# Nanobody variants against a RelE/ParE family toxin

The target was a RelE/ParE family toxin from a type II toxin-antitoxin system of Oxalobacteraceae.

Target sequence: MARLVVLKSAAADFKELRSDFQARHAAAPCEQFTSDFRQLFADLKAYPDGGAPIEAARDLGLDVRQRLCHDIRVVYHHDRAHGIVYIRMFLPTRRDFLSHLTARILRPDF

Starting nanobody: DVQLVESGGGLVQAGGSLRLSCAASGFTVSTSLMYWGRQAPGKGREWVSGILGPEGITAYASSVKGRFTISRDNAKNTLYLQMNNLKPEDTALYYCAKLEHWYSGHPSYWGQGTQVTVSS

Here is the predicted structure of the unmutated complex.
């Protein structure tokens, strides 16, 4: 199984998106939301190449894949050499993907 | 291997301009994700600007946007920061930085920096 690393900024994305979901839904849908993402993370550890490659990001030199869950794009990189999945961003599917990805990576933690 | 050497700092009056250079060796600037940062006396490091990929997609900190321009000269393997309309609060040690890998959350390589001092 690959090791899963959720970067600090991606963890903040997920916390915000889960909070927004909880504000709009009853307890049972919120439990399903949590369960579905827990399963997605387990799937990524077991099958790190199972997500779809993002061709537009490849043109920028970024090897990223995505999974979709509850209209949220989970953007990640599989470091095959080290057996690590880096979750870089969680983004609602309605948002412009490339602009948000480039903004995220152009400003690292200093 | 990887080496970053900054130059072009100095003393300048408010409203003036400077161009900083970062000579790179051990890797290719044009295909790398590169940054300028700065550190004012007694403060933490501050991200200033970044540039990505062959197309040269750029981003800037709000405090410098419209005044500073990041660029590069691929033939000279050199990164630049053009600083216009300088203010006393821009006084800092400026350094360039590089990630080992784009998917890391923080830079892996740093230059030693070049001092910029802006007098009122």
């Amino acid at each position: 199984m690959a090791r899963l690393v959720v970067l600090k900024s991606a963890a903040a994305d997920f916390k915000e998106l889960r909070s927004d979901f909880q504000a709009r839904h009853a307890a049972a849908p919120c439990e399903q939301f949590t369960s579905d993402f827990r399963q997605l993370f387990a799937d990524l550890k077991a099958y790190p190449d199972g997500g779809a490659p993002i061709e537009a990001a490849r043109d920028l030199g970024l090897d990223v894949r995505q999974r979709l869950c509850h209209d949220i794009r989970v953007v990640y990189h599989h470091d095959r050499a080290h057996g690590i999945v880096y979750i870089r961003m969680f983004l609602p599917t309605r948002r412009d993907f490339l602009s948000h990805l480039t903004a995220r990576i152009l400003r690292p933690d200093f | 291997d990887v080496q970053l050497v900054e130059s072009g700092g100095g003393l300048v009056q408010a409203g003036g301009s400077l161009r900083l250079s970062c000579a790179a060796s051990g890797f290719t600037v044009s295909t790398s994700l590169m940054y300028w940062g700065r550190q004012a006396p007694g403060k933490g490091r501050e991200w200033v600007s970044g540039i990505l990929g062959p197309e040269g997609i750029t981003a800037y900190a709000s405090s410098v946007k419209g005044r500073f321009t990041i660029s590069r000269d691929n033939a000279k393997n050199t990164l630049y920061l053009q600083m216009n309309n300088l203010k006393p609060e821009d006084t800092a040690l400026y350094y360039c930085a590089k990630l080992e890998h784009w998917y890391s959350g923080h830079p892996s390589y740093w230059g030693q920096g070049t001092q910029v001092t802006v007098s009122s």

The site combined largely hydrophobic helical surfaces (target L60, T102, I105, L106), a loop (L62 to V64), strands (H77, Y86, R88) and the tail (R107 to F110). Numbering runs sequentially along each chain, and all mutations were in the nanobody. Each candidate was built on and compared with the reference, the best design so far. All structures and outcomes are model predictions, untested by experiment.

## W102H

W102 in CDR3 lay against target L62, V64, H77 and I105. Histidine was predicted to impair binding severely. The candidate could not be placed reliably, but a smaller, more polar ring probably covered this patch poorly.

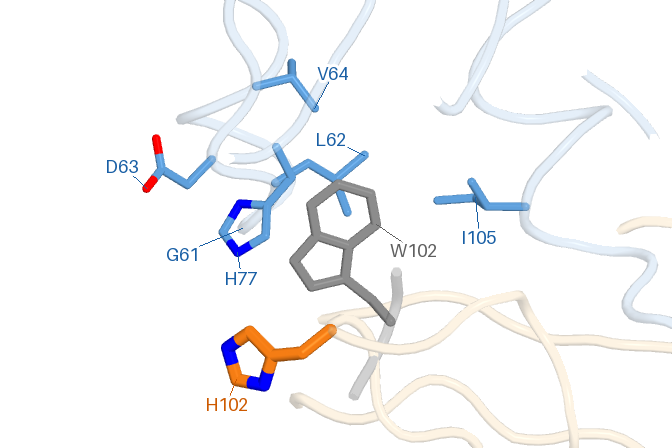
W102H overlaid on the earlier pose, with the old side chain gray, the new one orange and target residues, including L62, H77 and I105, blue. Here and below, any dashes link polar atoms that lie close in one sampled model; the text goes by what most predictions agree on, which may be fewer bonds.

## Y35E, Y103F and P107G

Y35 in CDR1 hydrogen-bonded to the target's I105 backbone and, like P107 in CDR3, touched target P108 and F110. Y103 met target H77 and Y86. The candidate was a far poorer predicted binder. No dependable pose emerged; charge at position 35 was a plausible cause, though not an isolated one.

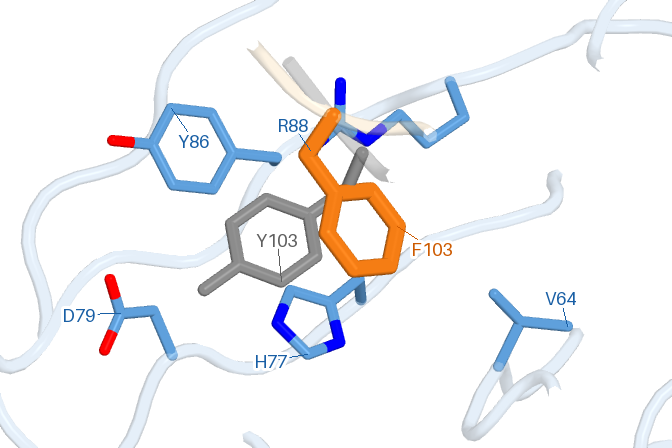
Y103F beside target H77 and Y86.

## S104M

S104 in CDR3 had no lasting target contact. Methionine was predicted to improve binding and entered the reference. It grazed target L7, Y86 and R88, while W102 gained contact with target R88, suggesting that a longer side chain extended the interface.

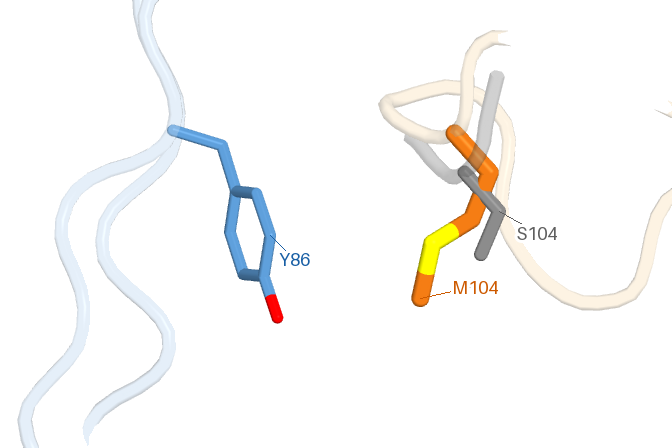
S104M beside target Y86.

## Y35I

Y35 bonded to the target's I105 backbone and touched its L106, P108 and F110. Isoleucine made a poorer predicted binder. It retained only target P108 and F110, so tyrosine's reach and hydroxyl probably mattered.

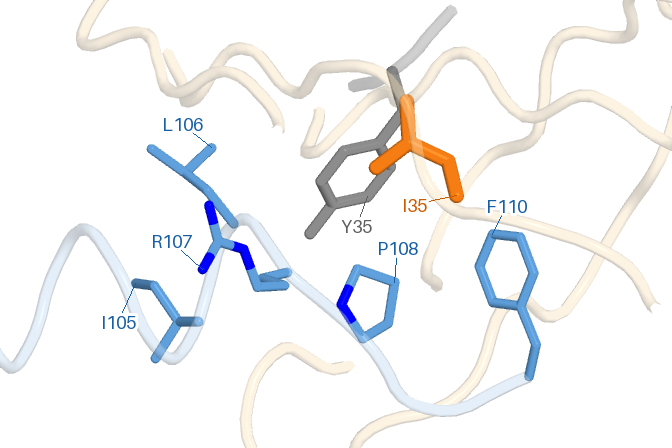
Y35I with target I105 to P108 and F110.

## G50A, L52V and E55M

In CDR2, G50 skimmed target L106, L52 contacted target T102, I105 and L106, and E55 brushed target L60. Together, the mutations were predicted to impair binding. A50 and V52 both met target L106, while M55 made no stable contact. Valine's shorter reach may have contributed.

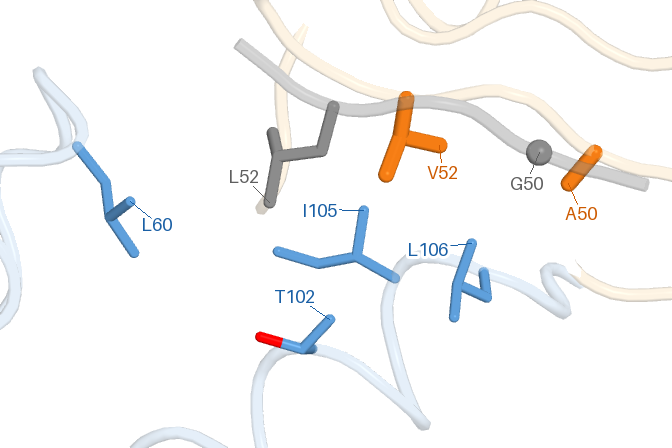
L52V and G50A near target T102, I105 and L106.

## L33I, E55R and M104T

L33 in CDR1 rested on target I105, E55 grazed target L60, and M104 skimmed target L7, Y86 and R88. This candidate was a better predicted binder and became the reference. I33 kept the same partner, R55 approached the target's acidic D59, and T104 lost target Y86. W102 gained a backbone hydrogen bond to target R88. This comparison alone could not apportion credit.

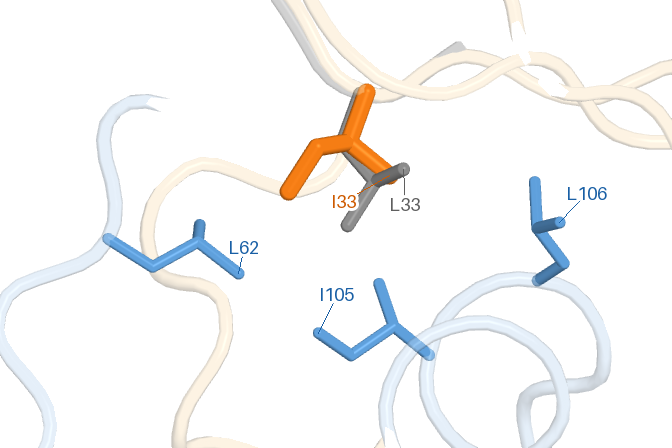
L33I near target L62, I105 and L106.

## R55E, I57T and H106E

The old contacts were all light: R55 with target D59 and L60, I57 with target L60, T102 and L106, and H106 with target P108 and D109. Predicted binding was essentially unchanged, and the reference stayed. E55 disengaged, while T57 and E106 each kept a glancing contact, consistent with tolerant, peripheral positions.

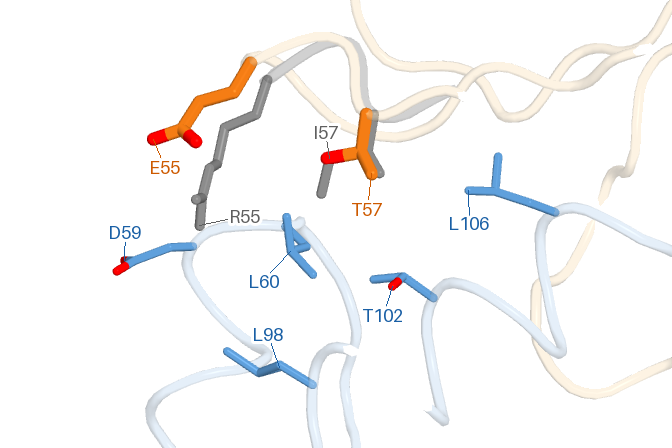
I57T and R55E near target D59, L60 and L106.

## I33L

I33, which sat against target I105, reverted to leucine. The mutation was predicted to impair binding sharply. Leucine only grazed target I105 and L106, and W102 lost its bond to target R88 and contact with target L101. Isoleucine's branching near the backbone apparently fitted better, and probably contributed to the earlier combined gain.

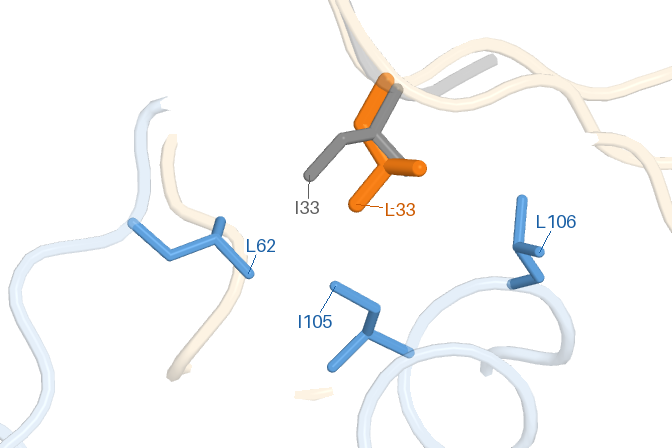
I33L near target L62, I105 and L106.

## T104M

T104 lightly touched target L7 and R88. Restoring methionine gave a better predicted binder and a new reference, which retained I33 and R55. M104 settled against target Y86, a favorable sulfur-aromatic pairing that may have outweighed the loss of W102's backbone bond to target R88.

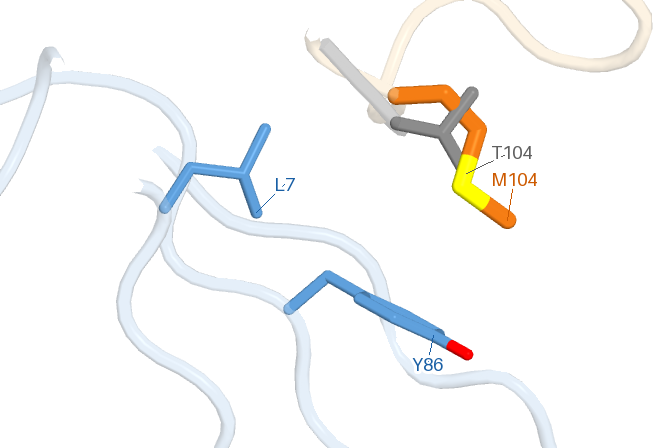
T104M with target L7 and Y86.

## L52Y

L52 lay on target T102 and L106. Tyrosine was predicted to impair binding. It contacted target L60 and L62 instead, hydrogen-bonding to the former's backbone, while M104 lost target Y86. The new bond seemingly did not repay the lost packing.

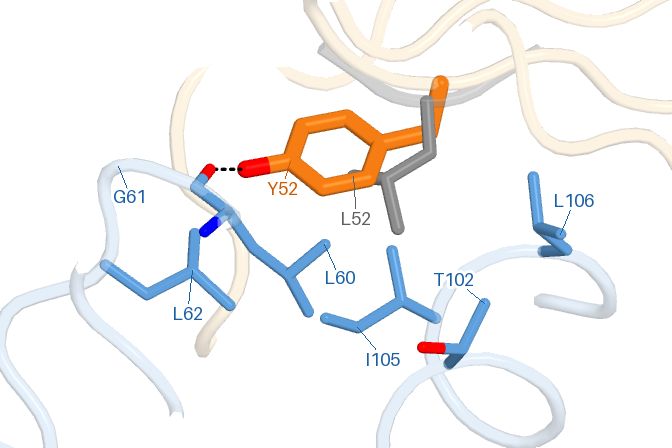
L52Y among target L60, L62, T102 and L106.

## W102L

W102 now nestled among target L62, D63, V64, Y76, H77, R88, L101 and I105. With leucine, the candidate was a much poorer predicted binder. Of those partners, only target L62 and I105 remained, suggesting that hydrophobicity without the broad indole ring was insufficient.

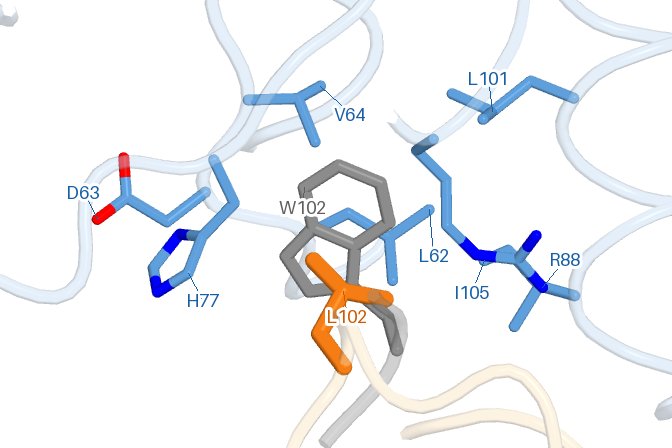
W102L among target L62, V64, H77, R88 and I105.

## L52V

L52, spanning target T102 and L106, was shortened to valine on its own. The result was a poorer predicted binder. Valine met target I105 and L106 but, like tyrosine, missed target T102, and M104 again lost target Y86. Leucine's length seemed better matched to the helix.

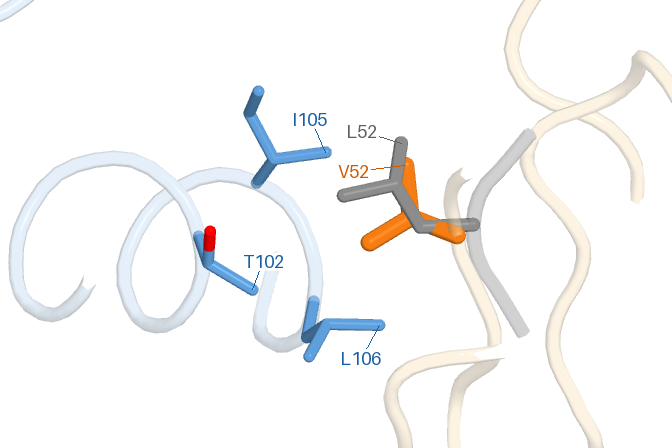
L52V against target T102, I105 and L106.

## G105Y

G105 in CDR3 shared a backbone-to-backbone hydrogen bond with target D109. Tyrosine was predicted to impair binding greatly. Yet it kept that bond, added another to the same residue and touched target K8, although M104 lost target Y86. These contacts hardly explained so large a drop; the loop may need glycine's conformational freedom.

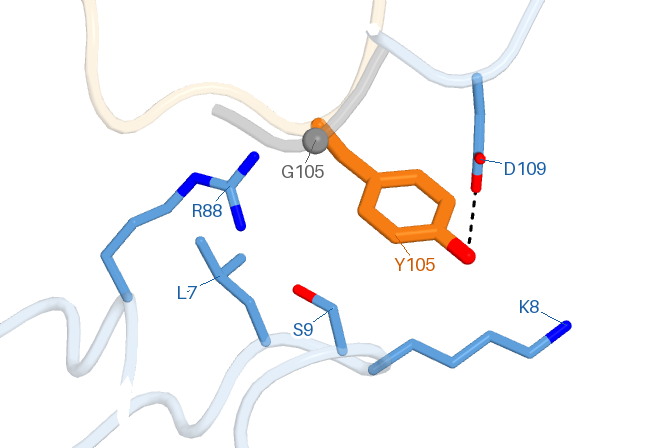
G105Y near target K8 and D109.

## G50T, L52M and W102H

G50 grazed target L106, L52 met target T102 and L106, and W102 filled the patch around target V64 and H77. A far poorer predicted binder resulted. T50 bonded to the target's L106 backbone as W47 lost that bond, and M52 touched target L60, I105 and L106. H102 met only target Y86, making it a likely contributor given its earlier effect alone.

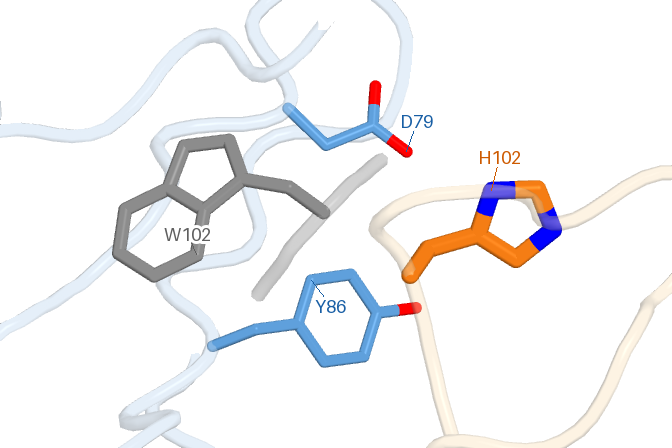
W102H near target D79 and Y86, with the old binder overlaid on the new pose.

## Y35T, R55F and W102P

Y35 bonded to the target's I105 backbone, R55 now formed a salt bridge with target D59, and W102 covered its broad patch. The combination was predicted to impair binding heavily. T35 kept only target P108, P102 kept only target I105, and F55 touched target D59 and L60 without charge pairing. Losing both large aromatics probably dominated.

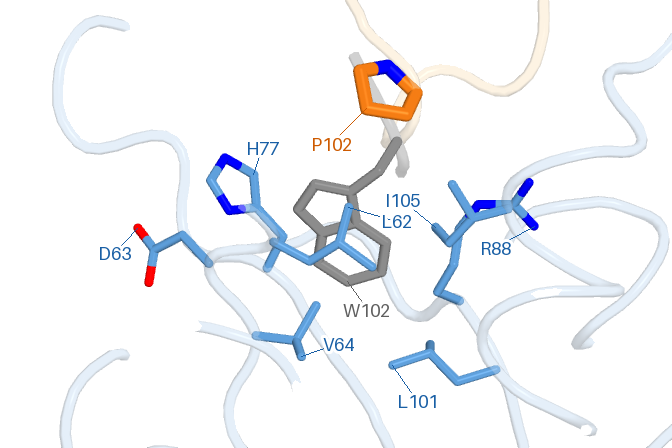
W102P among target L62, H77, R88 and I105.

## I57Y

I57 in CDR2 skimmed target L60, T102 and L106. Tyrosine left predicted binding about level and was not retained. It pressed more closely on target L60 and T102, perhaps offset by CDR3 losing contact with target D63 and, through M104, target Y86.

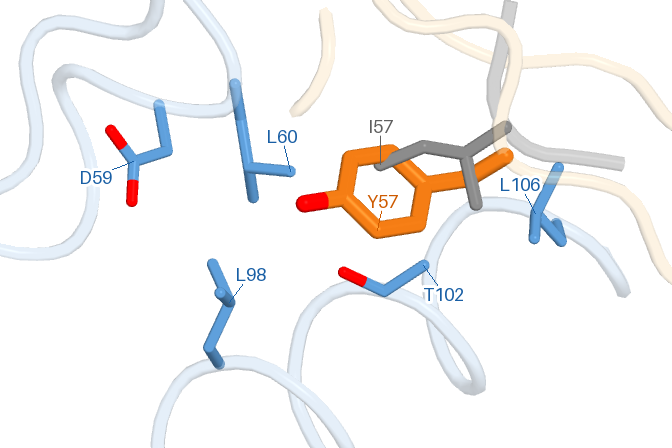
I57Y near target L60, T102 and L106.

## R55L, Y103K and G105L

R55 paired with target D59, Y103 contacted target H77 and Y86, and G105 bonded to target D109. This was a much poorer predicted binder. L55 lost the salt bridge, K103 traded target Y86 for a backbone bond to target R88, and L105 touched target L7 but lost its backbone bond. Disruption of CDR3 was the likeliest cause, though no mutation was isolated.

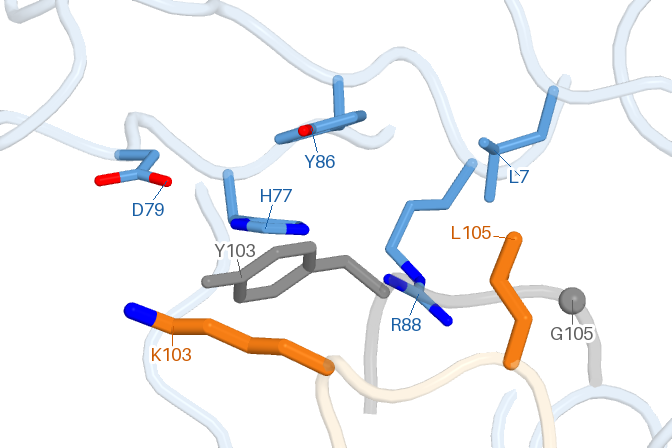
Y103K and G105L near target L7, H77, Y86 and R88.

## R55Y

R55 touched target L60 alongside its salt bridge to target D59. Tyrosine made a comparable predicted binder, so the reference stood. It kept only the contact with target L60, suggesting that the bridge contributed little.

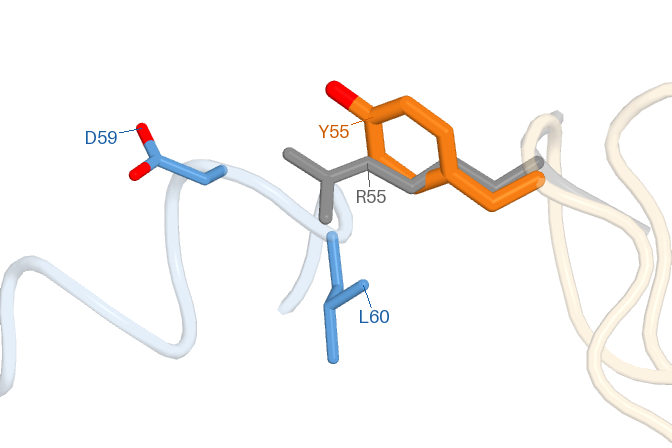
R55Y beside target D59 and L60.

## G50E

G50 lay just within reach of target L106. Glutamate was predicted to impair binding severely. It formed a salt bridge with target R107, but W47 lost its bond to the target backbone and Y35's bond shifted from target I105 to L106. A bulky, charged group here probably displaced the interface.

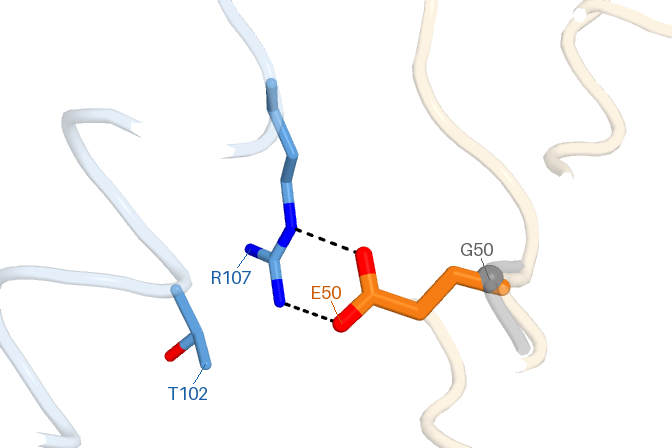
G50E near target T102 and R107, with the old binder overlaid on the new pose.

## The final design and what the target favors

The best design carried L33I, E55R and S104M. It was a far better predicted binder than the start, with a confidently modelled interface.

Final sequence: DVQLVESGGGLVQAGGSLRLSCAASGFTVSTSIMYWGRQAPGKGREWVSGILGPRGITAYASSVKGRFTISRDNAKNTLYLQMNNLKPEDTALYYCAKLEHWYMGHPSYWGQGTQVTVSS

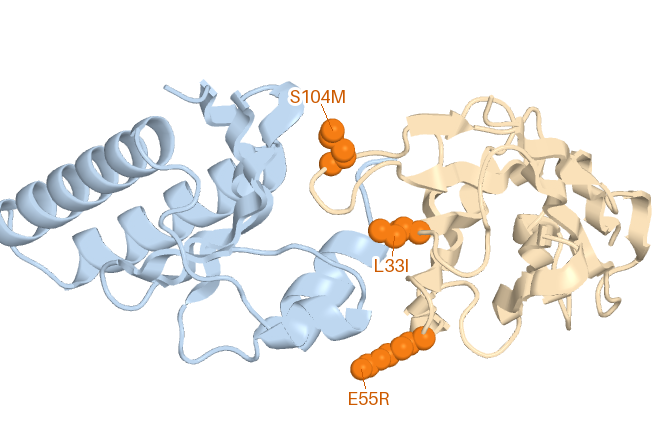
The final complex, with the target pale blue, the binder pale orange and side chains differing from the start as orange spheres.

The predictions favored close hydrophobic fit supported by hydrogen bonds to the target backbone. In the binder, that meant tryptophan at 102 for the broad patch, tyrosine at 35 and isoleucine at 33 against target I105, leucine at 52 along the same helix, methionine at 104 by target Y86, and glycine at 105 beside target D109. Framework W47, Y95 and W110 surrounded target F110 but were never varied.

Binder positions 55 and 57 tolerated varied side chains. The predictions argued against shrinking residues 35 or 102, reshaping 33 or 52, or placing charge at 50 or bulk at 105, even where the change added a hydrogen bond or salt bridge.